Q: How does a nanobody grip a largely helical surface where leucines and alanines lie among serines and asparagines? The target is a legume protein with a bifunctional inhibitor/plant lipid transfer protein/seed storage helical domain.

Target sequence: MKVSYATLSVVLTLVALAETELYVTAVTCNALQLSACASAITSSNPPSSVCCSKLKEQRPCLCQYLKDPNLKKLVNSPNARKVANACGSPFPTC

Starting nanobody: EVQLVESGGGLVQPGGSLRLSCAASGVSSSNSVMGWFRQAPGKGREFVATHLRTGGSGRTNYADSVKGRFTISRDNAGNSVYLQMNSLRAEDTAVYYCLFFGRAYSNLSTLHPYWGQGTQVTVSS

Modelled complex:
Amino acid sequence: MKVSYATLSVVLTLVALAETELYVTAVTCNALQLSACASAITSSNPPSSVCCSKLKEQRPCLCQYLKDPNLKKLVNSPNARKVANACGSPFPTC
Amino acid sequence: EVQLVESGGGLVQPGGSLRLSCAASGVSSSNSVMGWFRQAPGKGREFVATHLRTGGSGRTNYADSVKGRFTISRDNAGNSVYLQMNSLRAEDTAVYYCLFFGRAYSNLSTLHPYWGQGTQVTVSS
Repeated sequence: MKVSYATLSVVLTLVALAETELYVTAVTCNALQLSACASAITSSNPPSSVCCSKLKEQRPCLCQYLKDPNLKKLVNSPNARKVANACGSPFPTC
Repeated sequence: EVQLVESGGGLVQPGGSLRLSCAASGVSSSNSVMGWFRQAPGKGREFVATHLRTGGSGRTNYADSVKGRFTISRDNAGNSVYLQMNSLRAEDTAVYYCLFFGRAYSNLSTLHPYWGQGTQVTVSS
């Protein structure tokens, strides 16, 4: 009976840790999260710290955005590339 | 057609308060951002605050220079955004521009930033 209790407790702990890691490592791809970059992307304005933070968070999603015809012109622009470089997060090769 | 109408700017003494309003029309307010940027003379347009609306929830972001002094809010319908500005300082003097980042009813497939005409805020003793 003690082994069954300890086994159940370990399994429940491992499931909870796995779910916690999934939540921590998951990035939600939403181009709206880059709204703080709007002035820098649409003009030559320097990016804010919030813009750079969101760009780093969304970097794993950039290839998805570059493939989307509704986002491509906004994301694949000279100003957007300058912003990424200024934030230390240059665009990935897709 | 998309229209953004800002109001609430003016002249105020240091330490004073102002509340800016922006009403958006012609847009889908779900899954959209409304927010505020500002431009002081001779400077670029800088981020102030945004409100992201997704489903029934909202998420706010603030520039470090305004945290604790400015509060962004949005009406239940999501077509109007407000900026409560407290403890105003001379460096807050700027033209404040409303941003809508989202989809217009004229083209629900395209995510696009739209800007208002700006409202002047002047903080001077």

A: It has to cover the greasy side chains without stranding polar groups. All structures and effects here come from computation, not experiment. Residues are numbered sequentially along each chain, not by an antibody scheme.

Q: Each step mutates the binder's parent sequence, the best so far. Is L111I, in CDR3, likely to hurt the interaction?

A: No, it probably stays the same, so the parent is kept. Leu111 packs against the target's Ala31, Leu32 and Leu71. Isoleucine, equally greasy but branched nearer the backbone, gives up only Ala31, apparently at little cost.

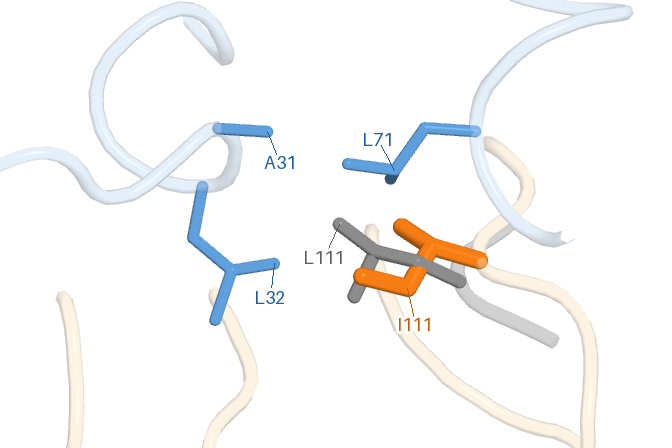
L111I beside target Ala31, Leu32 and Leu71, with the old side chain gray, the new one orange and target residues blue. Only one of the repeated predictions is pictured each time, with dashes for its possible hydrogen bonds; some don't hold up in repeat predictions, and the text doesn't count them.

Q: Is V33L/R59D/F101S tolerated without loss of affinity?

A: No, predicted affinity falls sharply, and no reliable binding mode emerges. In the parent, Val33 in CDR1 and Phe101 in CDR3 both cover target Leu32 and Ser35, with the ring also reaching Leu74. Arg59 in CDR2 hydrogen-bonds to target Gln33. Losing the ring is a plausible cause, though the mutations cannot be separated.

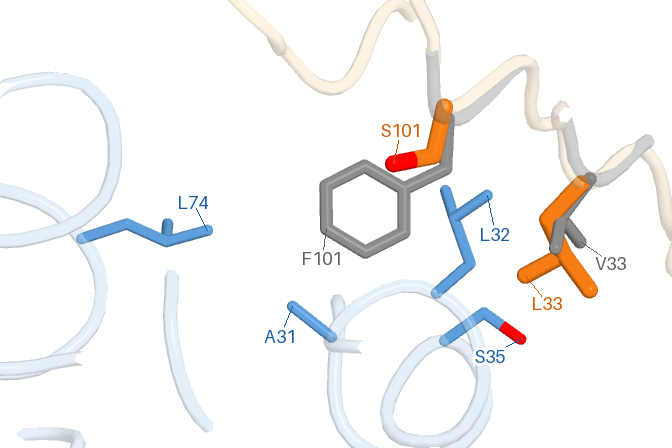
F101S and V33L laid onto the parent's pose, near target Leu32, Ser35 and Leu74.

Q: What's the binding verdict on L52F, in CDR2?

A: Indifferent: no real change is predicted. Phenylalanine keeps leucine's contact with target Leu32 and adds Gln33, while framework Phe47 loses target Ala36. Gain and loss may cancel, and leucine stays.

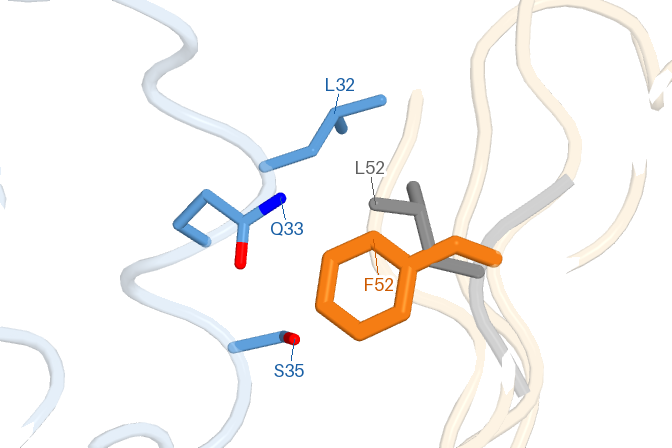
L52F beside target Leu32, Gln33 and Ser35.

Q: Would you expect S109G/T110V, in CDR3, to destabilise the complex?

A: No, stability likely stays the same, and the pair is dropped. Ser109 hydrogen-bonds to target Asn70 through its backbone, which glycine does too. Residue 110 only grazes Asn70 as either threonine or valine.

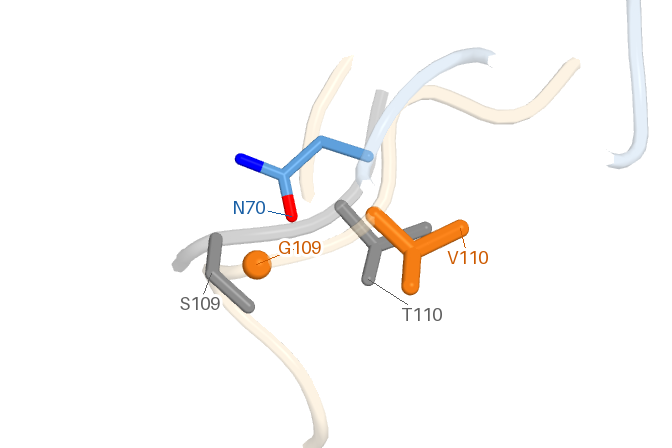
S109G and T110V near target Asn70.

Q: Is T54V/Y105P likely to hurt the interaction?

A: No, the prediction hardly moves, so the parent stands. Residue 54 in CDR2 only brushes target Asn30, and residue 105 in CDR3 has no lasting contact, before or after. Framework Arg45 loses a backbone hydrogen bond to target Asn45 without evident cost.

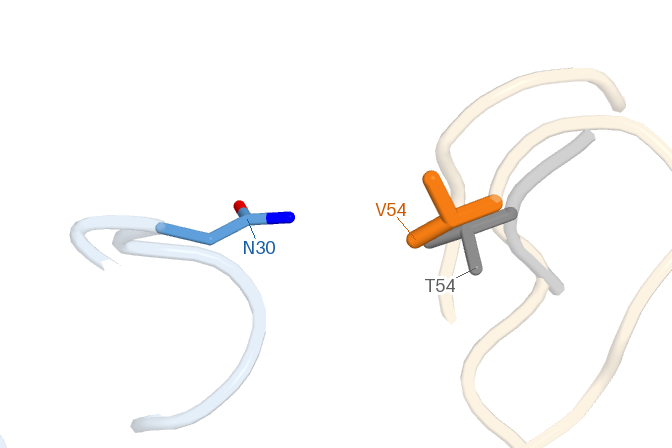
T54V near target Asn30.

Q: Is V33A/R53Q tolerated?

A: Yes, and predicted affinity even improves, making this the new parent. Alanine withdraws from target Leu32 and Ser35, where valine packed, while Gln53 in CDR2 skims Leu32, which arginine did not steadily reach. Binder Leu52 now packs against target Gln33, and binder Thr54 hydrogen-bonds to Asn30. CDR2 may be settling closer, but neither mutation can be credited alone.

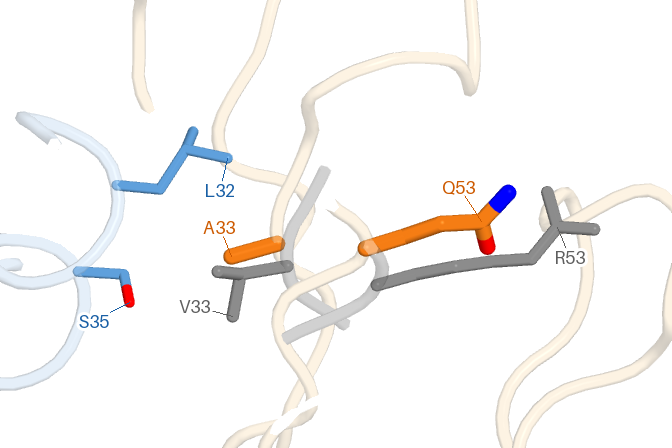
V33A and R53Q beside target Leu32 and Ser35.

Q: What's the verdict on L99Y, in CDR3?

A: Strongly unfavorable: much weaker predicted binding, with no dependable pose. Leu99 rests on Ala38 of a target helix. A long, rigid ring ending in a hydroxyl probably fits that spot poorly, so leucine remains.

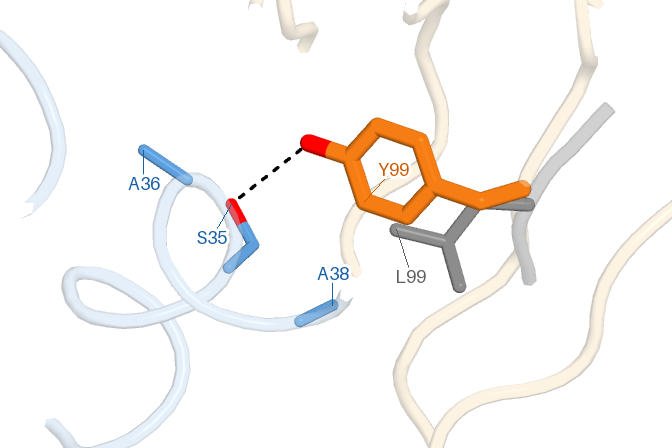
L99Y beside target Ser35, Ala36 and Ala38.

Q: Would you expect L52K/L99F/S109L to destabilise the complex?

A: Yes, likely severely, as the model finds no convincing arrangement. Lysine brings charge to where Leu52 covers target Leu32 and Gln33, and phenylalanine again puts a ring where Leu99 meets target Ala38. Either could be responsible, as could the added bulk at 109, whose backbone bonds to target Asn70 in the parent.

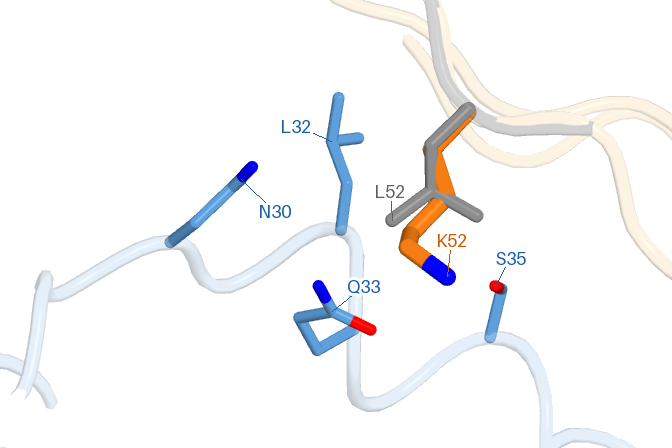
L52K laid onto the parent's pose, near target Asn30, Leu32, Gln33 and Ser35.

Q: Is T50K/L52Y/P113V likely to hurt the interaction?

A: Yes, it likely hurts badly, leaving no trustworthy pose. In the parent, Thr50 in CDR2 lies just off target Ser35, Leu52 covers Leu32 and Gln33, and Pro113 in CDR3 meets Thr42. Since a ring at 52 was tolerated earlier, a crowded lysine at 50 is a reasonable suspect, though unproven.

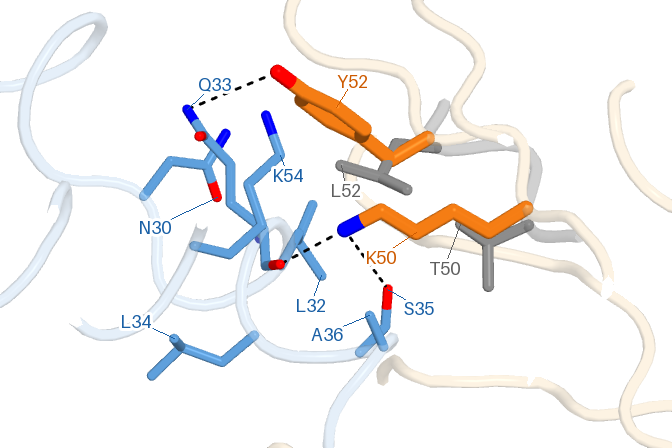
T50K and L52Y near target Leu32, Gln33, Ser35 and Lys54.

Q: Is L52E/F101R/S109L tolerated?

A: No, much of the predicted affinity is lost, and the binder cannot be placed reliably. Leu52 and Phe101 both cover target Leu32, with Phe101 also on Leu34, Ser35 and Leu74. Burying charges against those leucines would be costly, although the change at 109, by target Asn70, may contribute.

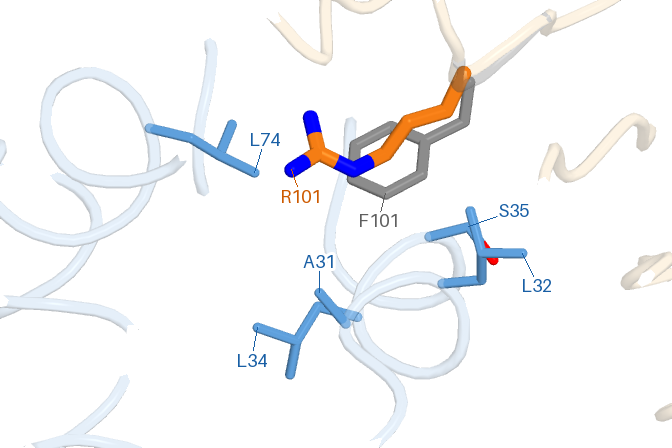
F101R laid onto the parent's pose, near target Leu32, Leu34, Ser35 and Leu74.

Q: What's the verdict on L99N/F101N?

A: Very unfavorable: far weaker predicted binding and no settled pose. Small polar amides replace the side chains covering target Ala38 and the Leu32, Leu34 and Leu74 patch. The pair's hydrophobic surface appears to matter, and the parent is kept.

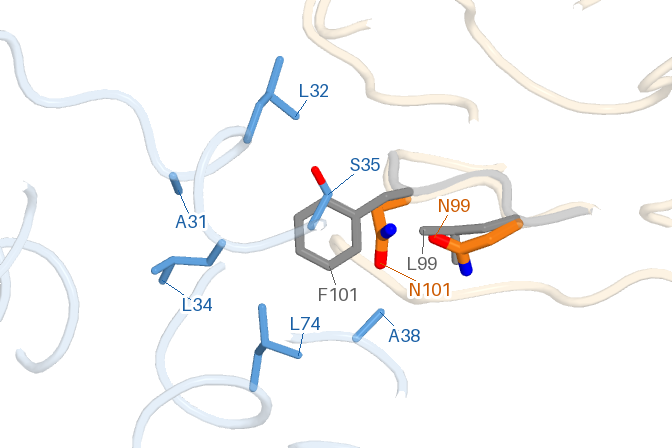
F101N and L99N laid onto the parent's pose, near target Leu32, Leu34, Ala38 and Leu74.

Q: Would you expect P113F to destabilise the complex?

A: No, the complex is likely stabilised, and this becomes the parent. Proline packs only against target Thr42, whereas phenylalanine also spans Ala38, Ile41 and Leu74, apparently filling unused hydrophobic space. Framework Phe37 gains target Ala38 and framework Asn61 bonds to target Gln33, although binder Leu111 loses Ala31.

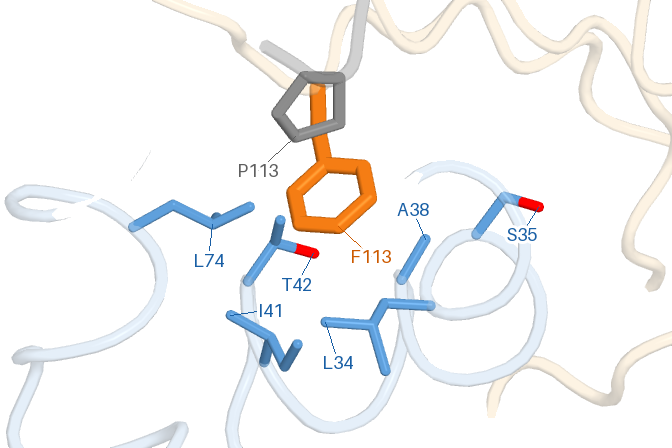
P113F beside target Ala38, Ile41, Thr42 and Leu74.

Q: Is L52I/F101D/T110E likely to hurt the interaction?

A: Yes, a great deal, and the predicted pose changes. Asp101 leaves the ring's place on target Ser35 and Leu74 and hydrogen-bonds to the backbone of Ala31 and Leu32. Ile52 keeps target Gln33 but loses Leu32, and residue 110 drifts from target Asn70 toward Gln64. The new polar bonds seem a poor substitute for the lost packing.

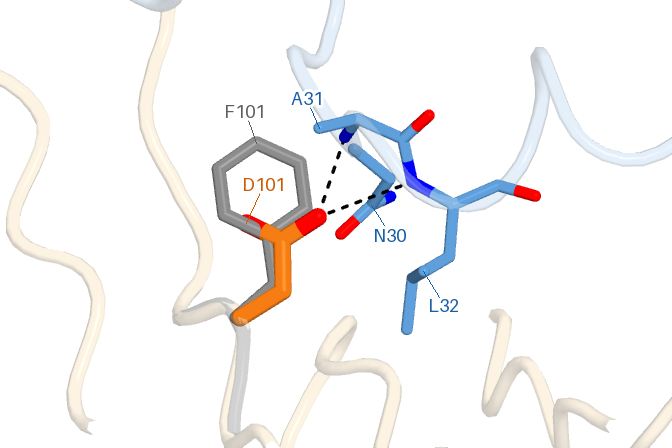
F101D near target Asn30, Ala31 and Leu32, with the old binder laid onto the new pose.

Q: Is A33Y/T54Q tolerated?

A: No, predicted affinity drops steeply, with no credible pose. Binder Ala33 sits just off target Leu32 and Ser35, where tyrosine may not fit, and glutamine may overshoot Thr54's hydrogen bond to target Asn30. Both original residues stay.

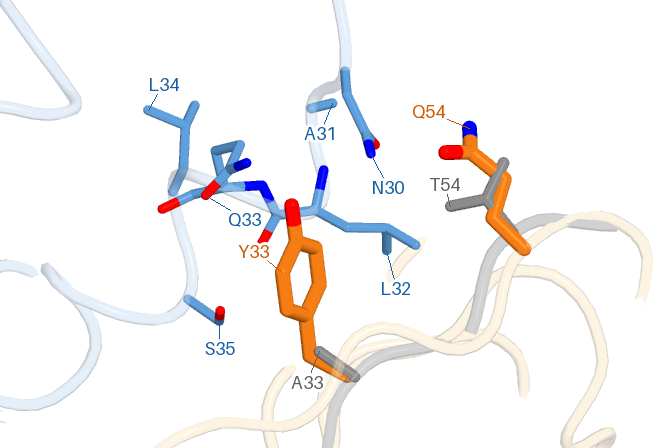
A33Y and T54Q laid onto the parent's pose, near target Asn30, Leu32 and Ser35.

Q: What's the verdict on R59N/L99Y?

A: Unfavorable: much weaker binding is predicted. Residue 59 only grazes target Gln33 either way. Tyr99 hydrogen-bonds to target Ser35 but gives up leucine's packing on Ala38, while binder Arg45 loses its packing on Ser39 and binder Asn61 its bond to Gln33. This agrees with the result for L99Y alone, suggesting that fit outweighs an extra hydrogen bond.

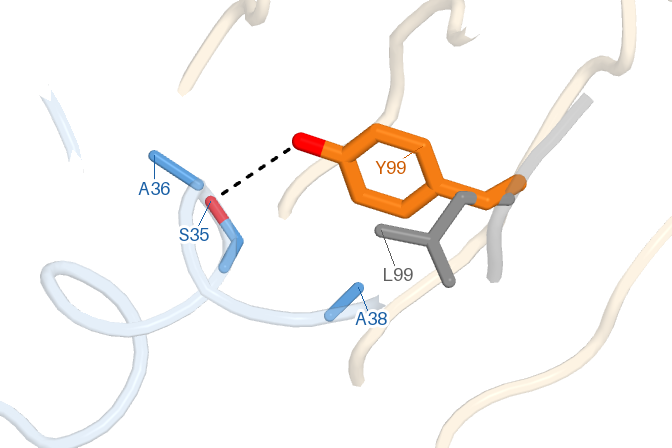
L99Y beside target Ser35, Ala36 and Ala38.

Q: Would you expect R103Y/S109G/F113Y, all in CDR3, to destabilise the complex?

A: No, it is likely stabilised, and all three carry forward. Tyr113 keeps phenylalanine's packing, adds target Leu34 and hydrogen-bonds to that residue's backbone. Tyr103 lies against target Asn70, which arginine only skimmed, while Gly109 stays peripheral. Binder Phe101 also gains Leu34, and Leu111 gains Leu74. The tyrosines offer a plausible explanation, but their shares are unknown.

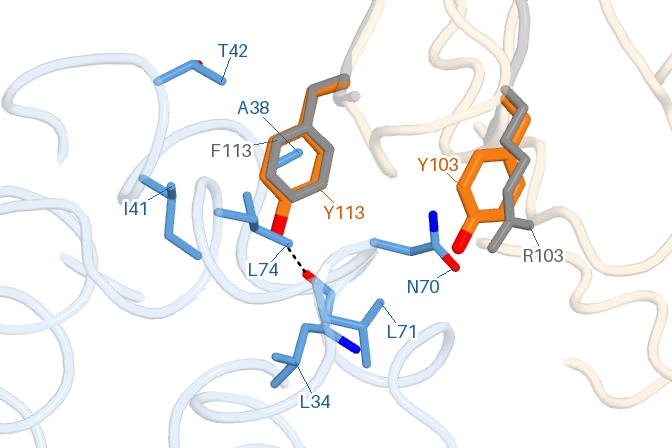
F113Y and R103Y near target Leu34, Ala38, Ile41, Thr42, Asn70 and Leu74.

Q: Is Y113I likely to hurt the interaction?

A: Yes, it likely hurts, so tyrosine stays. Isoleucine still meets target Ala38, Ile41, Thr42 and Leu74, but loses both the packing and the hydrogen bond at Leu34. Binder Thr54 and Asn61 lose their hydrogen bonds too, and binder Arg59 sits near the like charge of target Lys54. Greasiness alone seems unable to replace tyrosine's reach and hydroxyl.

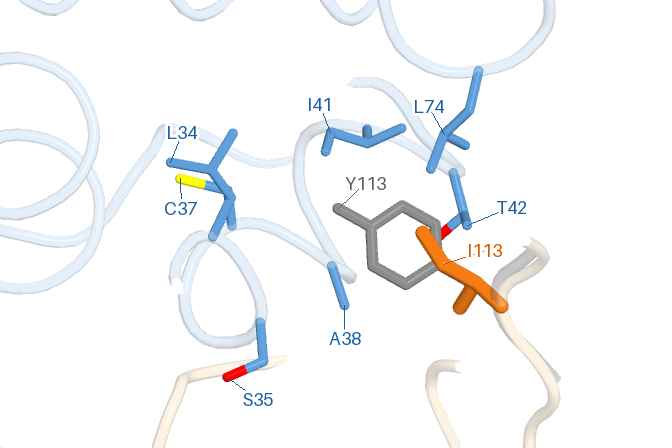
Y113I beside target Leu34, Ala38, Ile41, Thr42 and Leu74.

Q: Which design comes out best overall?

A: The one carrying V33A/R53Q/R103Y/S109G/P113Y, which has a confidently modelled interface and is predicted to bind far better than the start.

Final sequence: EVQLVESGGGLVQPGGSLRLSCAASGVSSSNSAMGWFRQAPGKGREFVATHLQTGGSGRTNYADSVKGRFTISRDNAGNSVYLQMNSLRAEDTAVYYCLFFGYAYSNLGTLHYYWGQGTQVTVSS

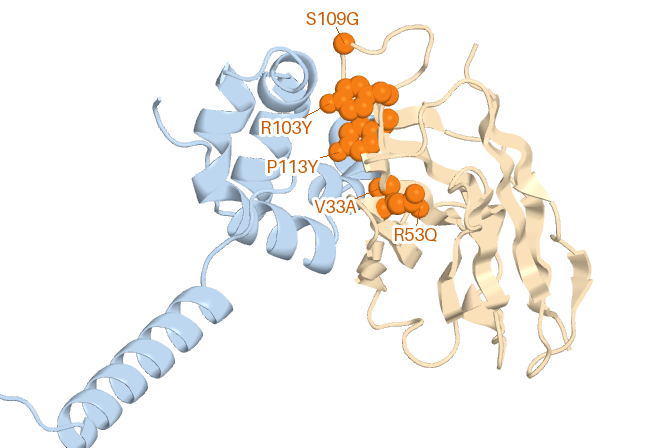
The final complex, with the target pale blue, the binder pale orange and side chains that differ from the start as orange spheres.

Q: What does this target want from a binder?

A: The predictions favor a hydrophobic CDR3 fitted to the target's helices: leucine at 99 over Ala38, phenylalanine at 101 over Leu32, Leu34 and Leu74, and an aliphatic residue at 111 by Leu71. Position 113 favors an aromatic ring, with the best design's tyrosine also bonding to the backbone of target Leu34.

Around that core, the favored design has a small residue at 33, a hydrophobic one at 52 and tyrosine at 103. Framework Phe37, Phe47 and Trp115 supply further packing, while binder Arg45, Thr54 and Asn61 supply hydrogen bonds.

The clearest thing to avoid is a ring at 99. Polar or charged residues at 101, charges at 50 or 52 and a ring at 33 also look risky, though those predictions come only from combined mutations.